Interviewer: The target is a YdhG-like domain-containing protein from Pseudomonadota: MPSSFAPKDHESFFQAASPEVRLRLEAIQALVERKVPGAERCVSYGMPAFRLGKVFFYFAAFKKHIGIYPPLKEPDALVGELAAFRGPKGNLSFPHGEPLNLELIGRVAEALANQYQRHV

The starting design is a 63-residue minibinder: DKEVRKLLLDTMEKYGFKTMDQVMVYLIEEFKKNYSPDEAEDLIVEVIDYFFANIEELEKLEQ

The predicted pose of the binder on its target:
Amino acid sequence: MPSSFAPKDHESFFQAASPEVRLRLEAIQALVERKVPGAERCVSYGMPAFRLGKVFFYFAAFKKHIGIYPPLKEPDALVGELAAFRGPKGNLSFPHGEPLNLELIGRVAEALANQYQRHV
Amino acid sequence: DKEVRKLLLDTMEKYGFKTMDQVMVYLIEEFKKNYSPDEAEDLIVEVIDYFFANIEELEKLEQ
Repeated sequence: MPSSFAPKDHESFFQAASPEVRLRLEAIQALVERKVPGAERCVSYGMPAFRLGKVFFYFAAFKKHIGIYPPLKEPDALVGELAAFRGPKGNLSFPHGEPLNLELIGRVAEALANQYQRHV
Repeated sequence: DKEVRKLLLDTMEKYGFKTMDQVMVYLIEEFKKNYSPDEAEDLIVEVIDYFFANIEELEKLEQ
């Protein structure tokens, strides 16, 4: 049987992806852990996520892209740099057929963590 | 966007889900079950995009 039909952790989700997509997911996971010390892995809304008390960063693989959630609303300079990857509602899409921009993704994770670093 | 919001709330009421997590997981699985992989993915992405754009409002409705 598959290790998980409804993923319980990051590894279960990653195992369902192709080897190439799995490497991308693992790179994002490691990146968030480096950029946001203290971030904890979790699964939320059926996808891999990170929390600092509250969940601040979600990522998932789809057929043709990796999605990153929730929308980043500030700072305006970083939001502007995300324009090529930003959909109409502000969520991010990183196509599998293109190099994964880890530098940019790391800055997104830091920005989202700064907004949700702890419960208010 | 009104149609996605209605779908989320109607699903919660119909099945007695208490959280948006339960609603979202259910809908993702239903789309995969009832649509071709390409169609299911389009629907899943549409619902996810709406949900995360409105997450603060939608999580307040979990009761």

What is the site like?

Designer: The target's strands present M47, Y58, F62 and Y69, while its loops add Y45, K63, P70, K89 and N91. Every structure and outcome here is a computed prediction, with nothing measured at the bench.

Interviewer: Take E41K/V45I, in binder helix 3. Both original residues touch target F62, and E41 also packs against target K63 and hydrogen-bonds to its backbone.

Designer: Computed binding goes down, so the start remains our reference. I45 meets target H65, while K41 loses the glutamate's contacts and sits near target K64, suggesting charge repulsion.

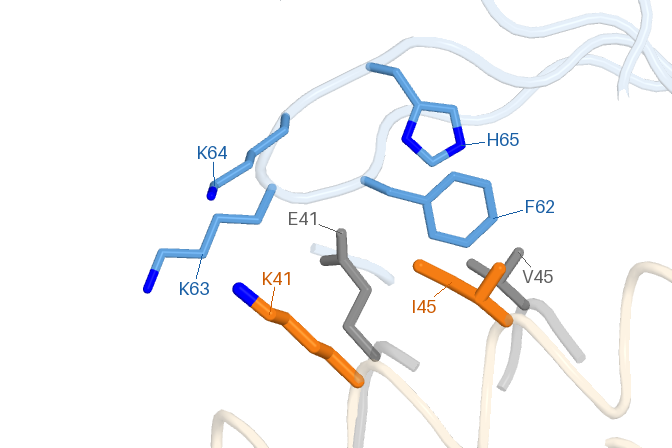
E41K/V45I near target F62, K64 and H65, with old side chains gray, new ones orange and target residues blue. These views use one predicted model apiece and draw its polar contacts as dashes; only those that persist from model to model count as bonds in the text.

Interviewer: What about M20W/D21E/E41D? In helix 2, M20 grazes target Y45, and D21 packs against that tyrosine and bonds to its backbone.

Designer: Computed binding is about level. Both acids keep their backbone bonds, and new contacts, including with target S44 and H65, may offset those I55 and E59 lose with target Y45.

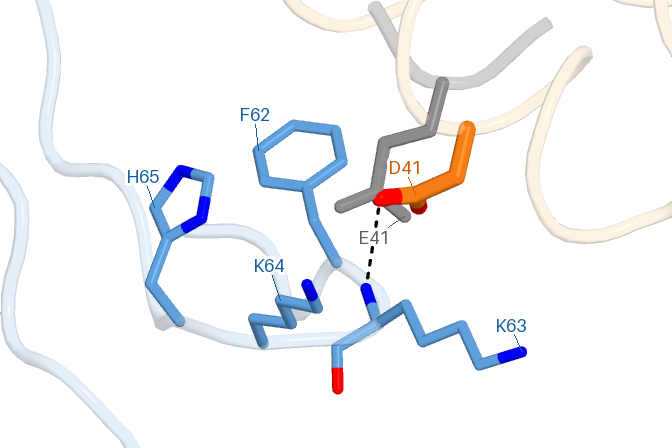
E41D beside target F62 and K63.

Interviewer: And D38G/F52Y, in helix 3? D38 forms a salt bridge with target K63, and F52 nestles among target Y45, M47, Y58, Y69 and P70.

Designer: Computed binding goes down sharply, with no reliable placement of the binder. The missing charge or the added hydroxyl could be responsible.

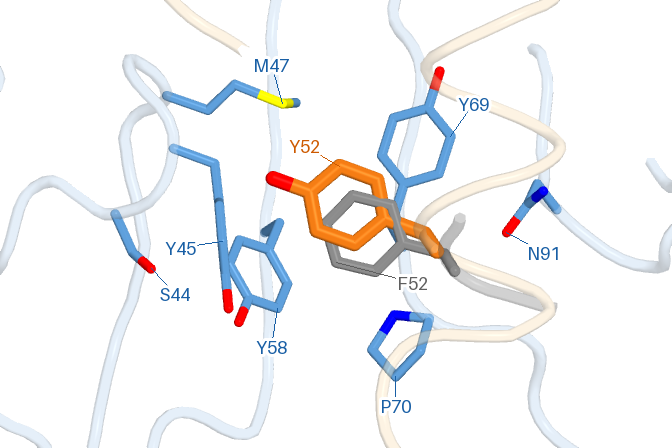
F52Y among target Y45, M47, Y58 and Y69.

Interviewer: Suppose M20W/E41D comes with D21 intact, again changing residues beside target Y45, F62 and K63?

Designer: Computed binding hardly moves. W20 only brushes target Y45, and D41 keeps the glutamate's contacts, so a shorter acid seems sufficient.

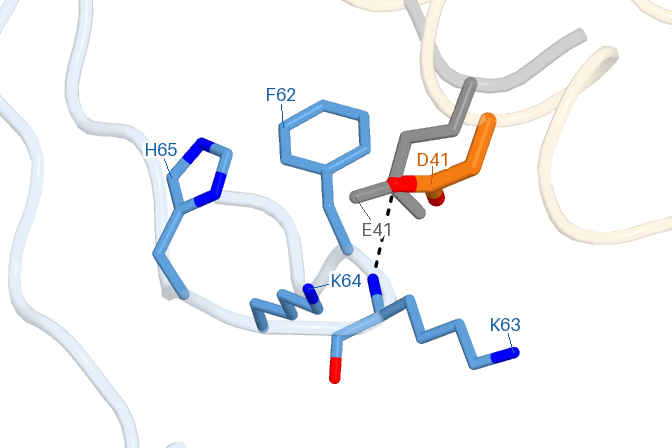
E41D near target F62, K63 and H65.

Interviewer: How does I28Q/I48L fare? I28, in helix 2, skims target Y45; I48, in helix 3, lies against target M47, F62 and Y69.

Designer: Computed binding goes up, and this design becomes the reference. L48 keeps the same partners, while Q28 hydrogen-bonds to the backbone of target Y45. That bond plausibly helps, though leucine may also fit better.

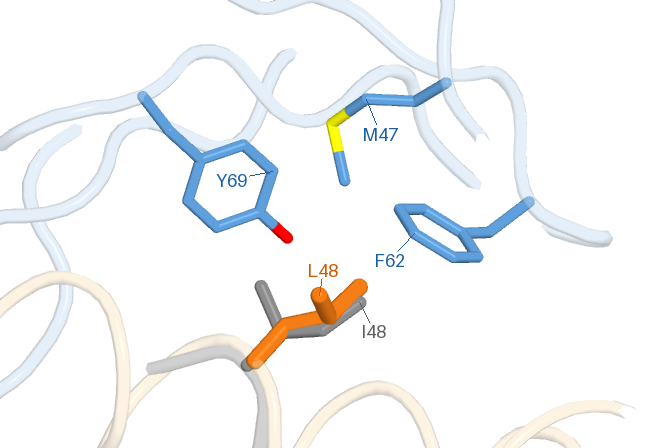
I48L against target M47, F62 and Y69.

Interviewer: M20Y/F52K changes a residue at the edge of target Y45 and the ring within the target's tyrosine cluster. What follows?

Designer: Computed binding goes down steeply, leaving no trustworthy pose. Burying lysine's charge among aromatic rings is a likely cost.

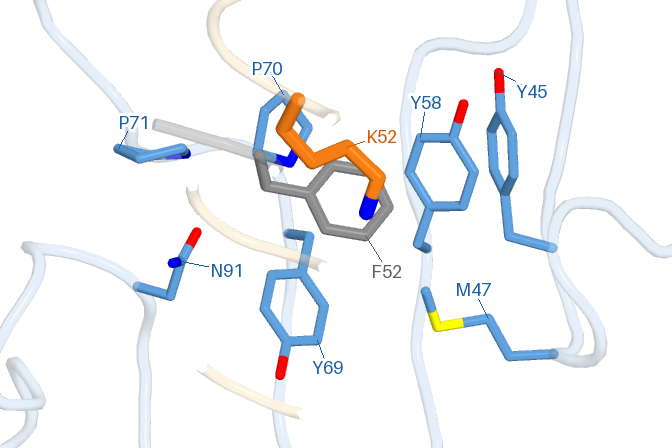
F52K among target Y45, M47, Y58 and Y69.

Interviewer: And D21N/E29A/F52Y? D21 bonds to target Y45, F52 occupies the cluster, and E29, in helix 2, rests on target F5.

Designer: Computed binding goes down a long way. N21 keeps the bond, but A29 lets go of target F5 and Y52 loses target Y45. Both designs containing F52Y suffer heavily, suggesting its hydroxyl fits poorly.

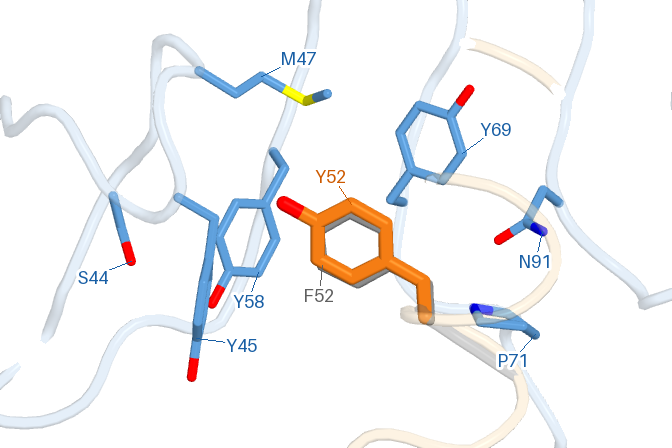
F52Y near target Y45, Y58 and Y69.

Interviewer: What of D21I/E29G, at those same contacts with target Y45 and F5?

Designer: Here computed binding goes down. I21 still touches target Y45, but its side chain cannot hydrogen-bond, and G29 loses target F5. Either loss could matter, and glycine may also loosen the helix.

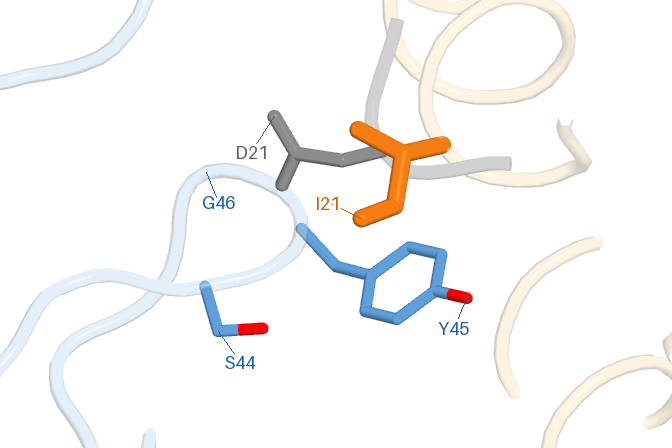
D21I beside target S44, Y45 and G46.

Interviewer: Consider D49N/F52N. D49, a helical turn from F52 and its tyrosine cluster, makes a backbone hydrogen bond with target N91.

Designer: Computed binding goes down markedly. N49 bonds to target Y69 and N91, but N52 retains only target Y69, which L48 no longer touches. The polar contacts apparently cannot replace the ring's broad packing.

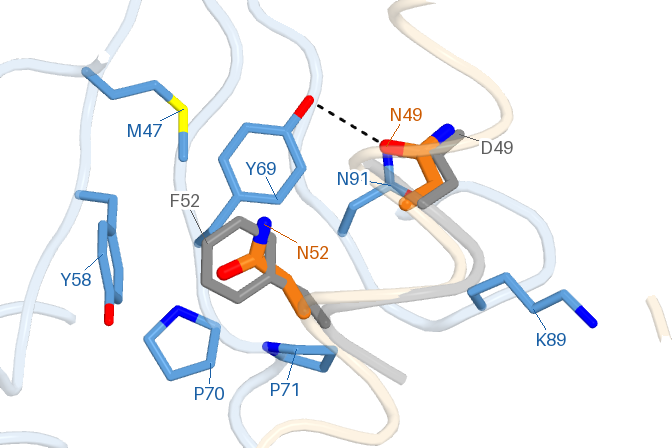
D49N/F52N near target Y58, Y69 and N91.

Interviewer: How about E29N/E41W/I55L? E29 touches target F5, E41 holds target F62 and K63, and I55, in helix 3, grazes target Y45 and Y58.

Designer: Computed binding goes down. N29 gains a bond to the backbone of target F5, and L55 stays peripheral. W41 keeps the packing but loses the backbone bond to target K63, a possible cause.

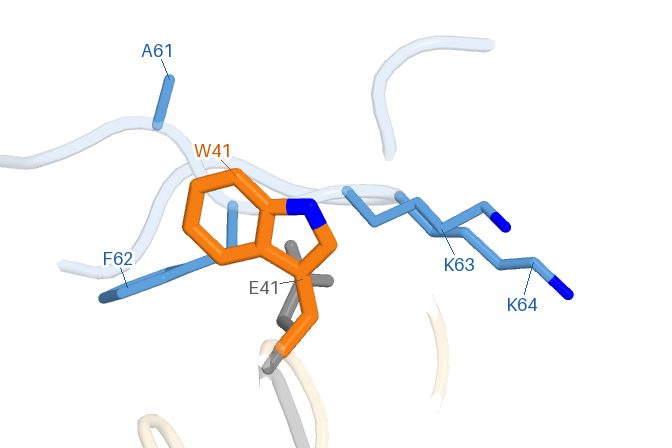
E41W beside target F62 and K63.

Interviewer: And E29L/F52I, replacing the residues against target F5 and the tyrosine cluster?

Designer: Computed binding goes down, although both keep their partners. The contacts don't explain it; perhaps branched isoleucine fills the space less well than a flat ring.

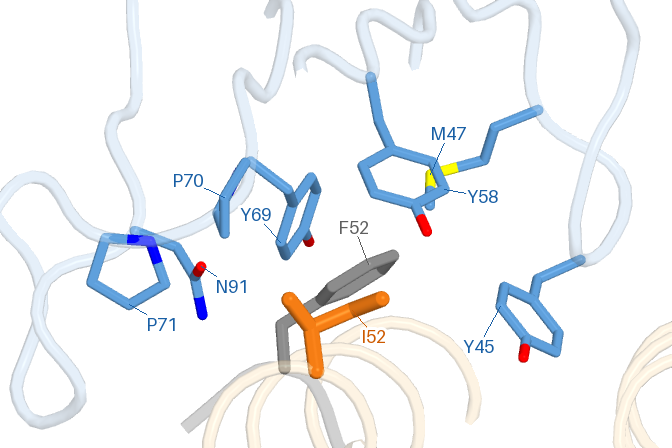
F52I among target Y45, M47, Y58 and Y69.

Interviewer: What does Y15Q/M24I/V45I do? Y15, in helix 1, has no lasting target contact; M24, in helix 2, meets target Y45; and V45 meets target F62.

Designer: Computed binding goes up, making this the reference. Q15 stays clear of the target, both isoleucines keep the old partners, and Y50 regains contact with target K89. Snugger hydrophobic packing is plausible, but no single mutation can take the credit.

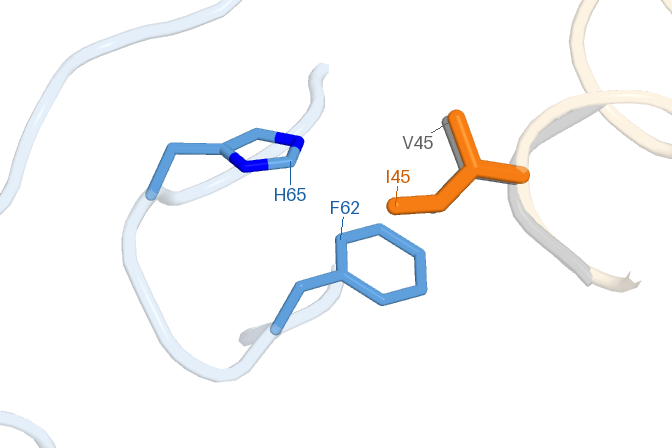
V45I beside target F62 and H65.

Interviewer: Take D21S/E41I, at the acids bonded to the backbones of target Y45 and K63.

Designer: Computed binding goes down heavily. Both bonds vanish, I41 loses target F62, and V25 slips off target A6. Serine is probably too short to make its bond, and isoleucine has no polar group.

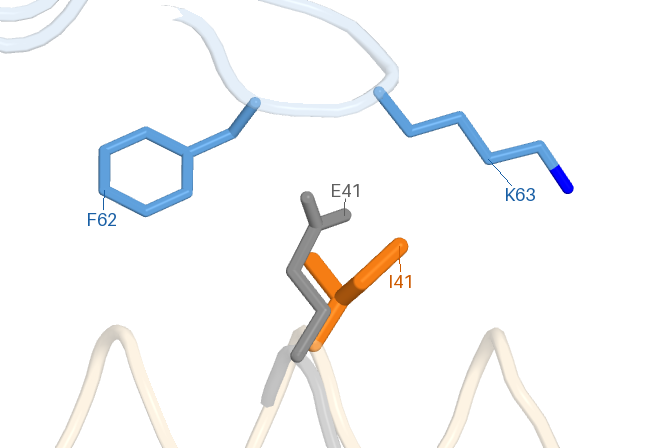
E41I beside target F62 and K63.

Interviewer: And D21S/I44W/I45L? D21 bonds to target Y45, while in helix 3, I44 skims target F62 and I45 presses against it.

Designer: Computed binding goes down. W44 remains marginal and L45 adds target H65, but neither S21 nor Q28 bonds to the backbone of target Y45. The extra bulk seemingly fails to compensate.

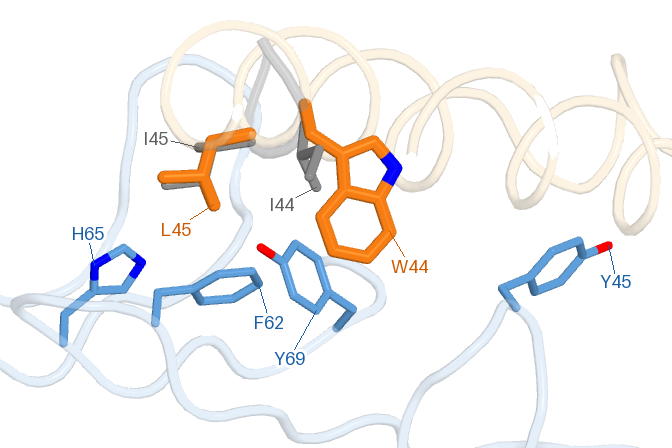
I44W/I45L near target F62 and H65.

Interviewer: What happens with Q28I/L48Y? Q28 bonds to the backbone of target Y45, and L48 touches target M47, F62 and Y69.

Designer: Computed binding is essentially unchanged, and the reference stands. I28 gives up the bond, but Y48 keeps leucine's partners and bonds to that backbone itself, perhaps standing in for glutamine.

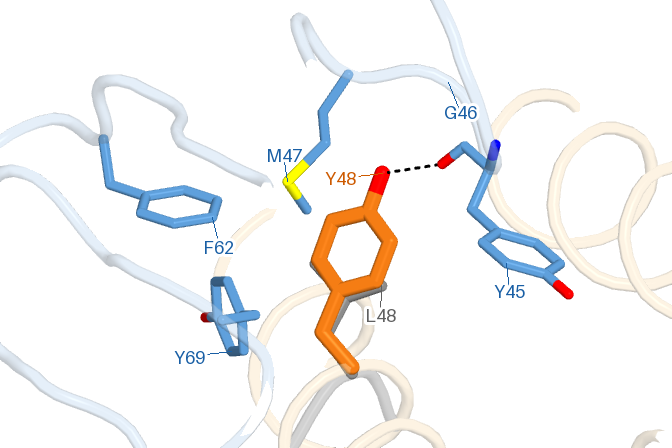
L48Y among target Y45, M47, F62 and Y69.

Interviewer: And I24M/Q28I, which restores two starting residues? I24 lies against target Y45, and Q28 bonds to its backbone.

Designer: Computed binding goes down. M24 maintains the packing, but I28 loses the bond and Y50 leaves target K89. This fits a useful role for that bond, though the methionine may contribute.

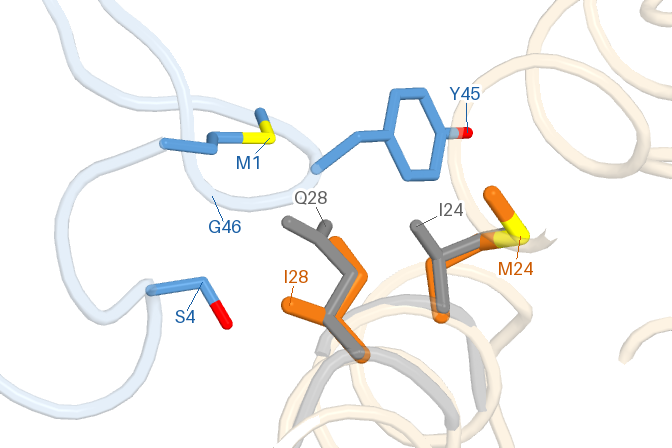
I24M/Q28I near target Y45 and G46.

Interviewer: Which design is best overall?

Designer: The one carrying Y15Q/M24I/I28Q/V45I/I48L, with a confidently predicted interface and computed binding far above the start: DKEVRKLLLDTMEKQGFKTMDQVIVYLQEEFKKNYSPDEAEDLIIEVLDYFFANIEELEKLEQ

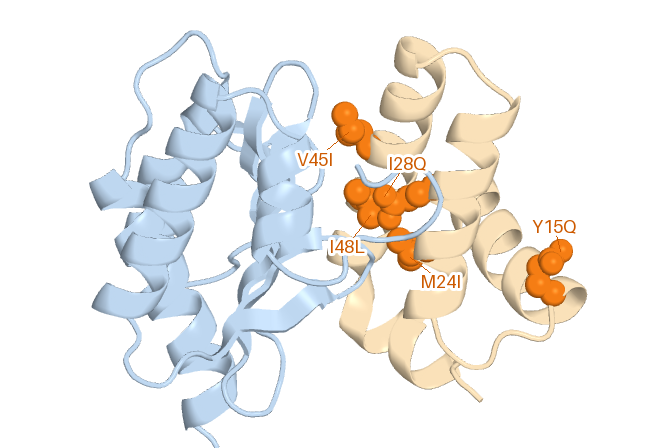
The final complex, with the target pale blue, the binder pale orange and side chains that differ from the start as orange spheres.

Interviewer: So what does this target want from a binder?

Designer: The predictions favor a hydrophobic center ringed by hydrogen bonds to the target's backbone. Binder F52 belongs in the tyrosine cluster, supported by L48 against target M47, F62 and Y69, I45 against target F62, and I24 against target Y45.

Around that center, they favor acids at binder positions 21 and 41, reaching the backbones of target Y45 and K63, with either length apparently tolerated. A further bond to the backbone of target Y45 comes from Q28, or possibly Y48. Binder D1 and D38 pair with target K89 and K63, though their separate value is untested.

They argue against replacing F52, especially with anything more polar, and against giving up those backbone bonds for hydrophobic bulk or placing a positive charge near target K64.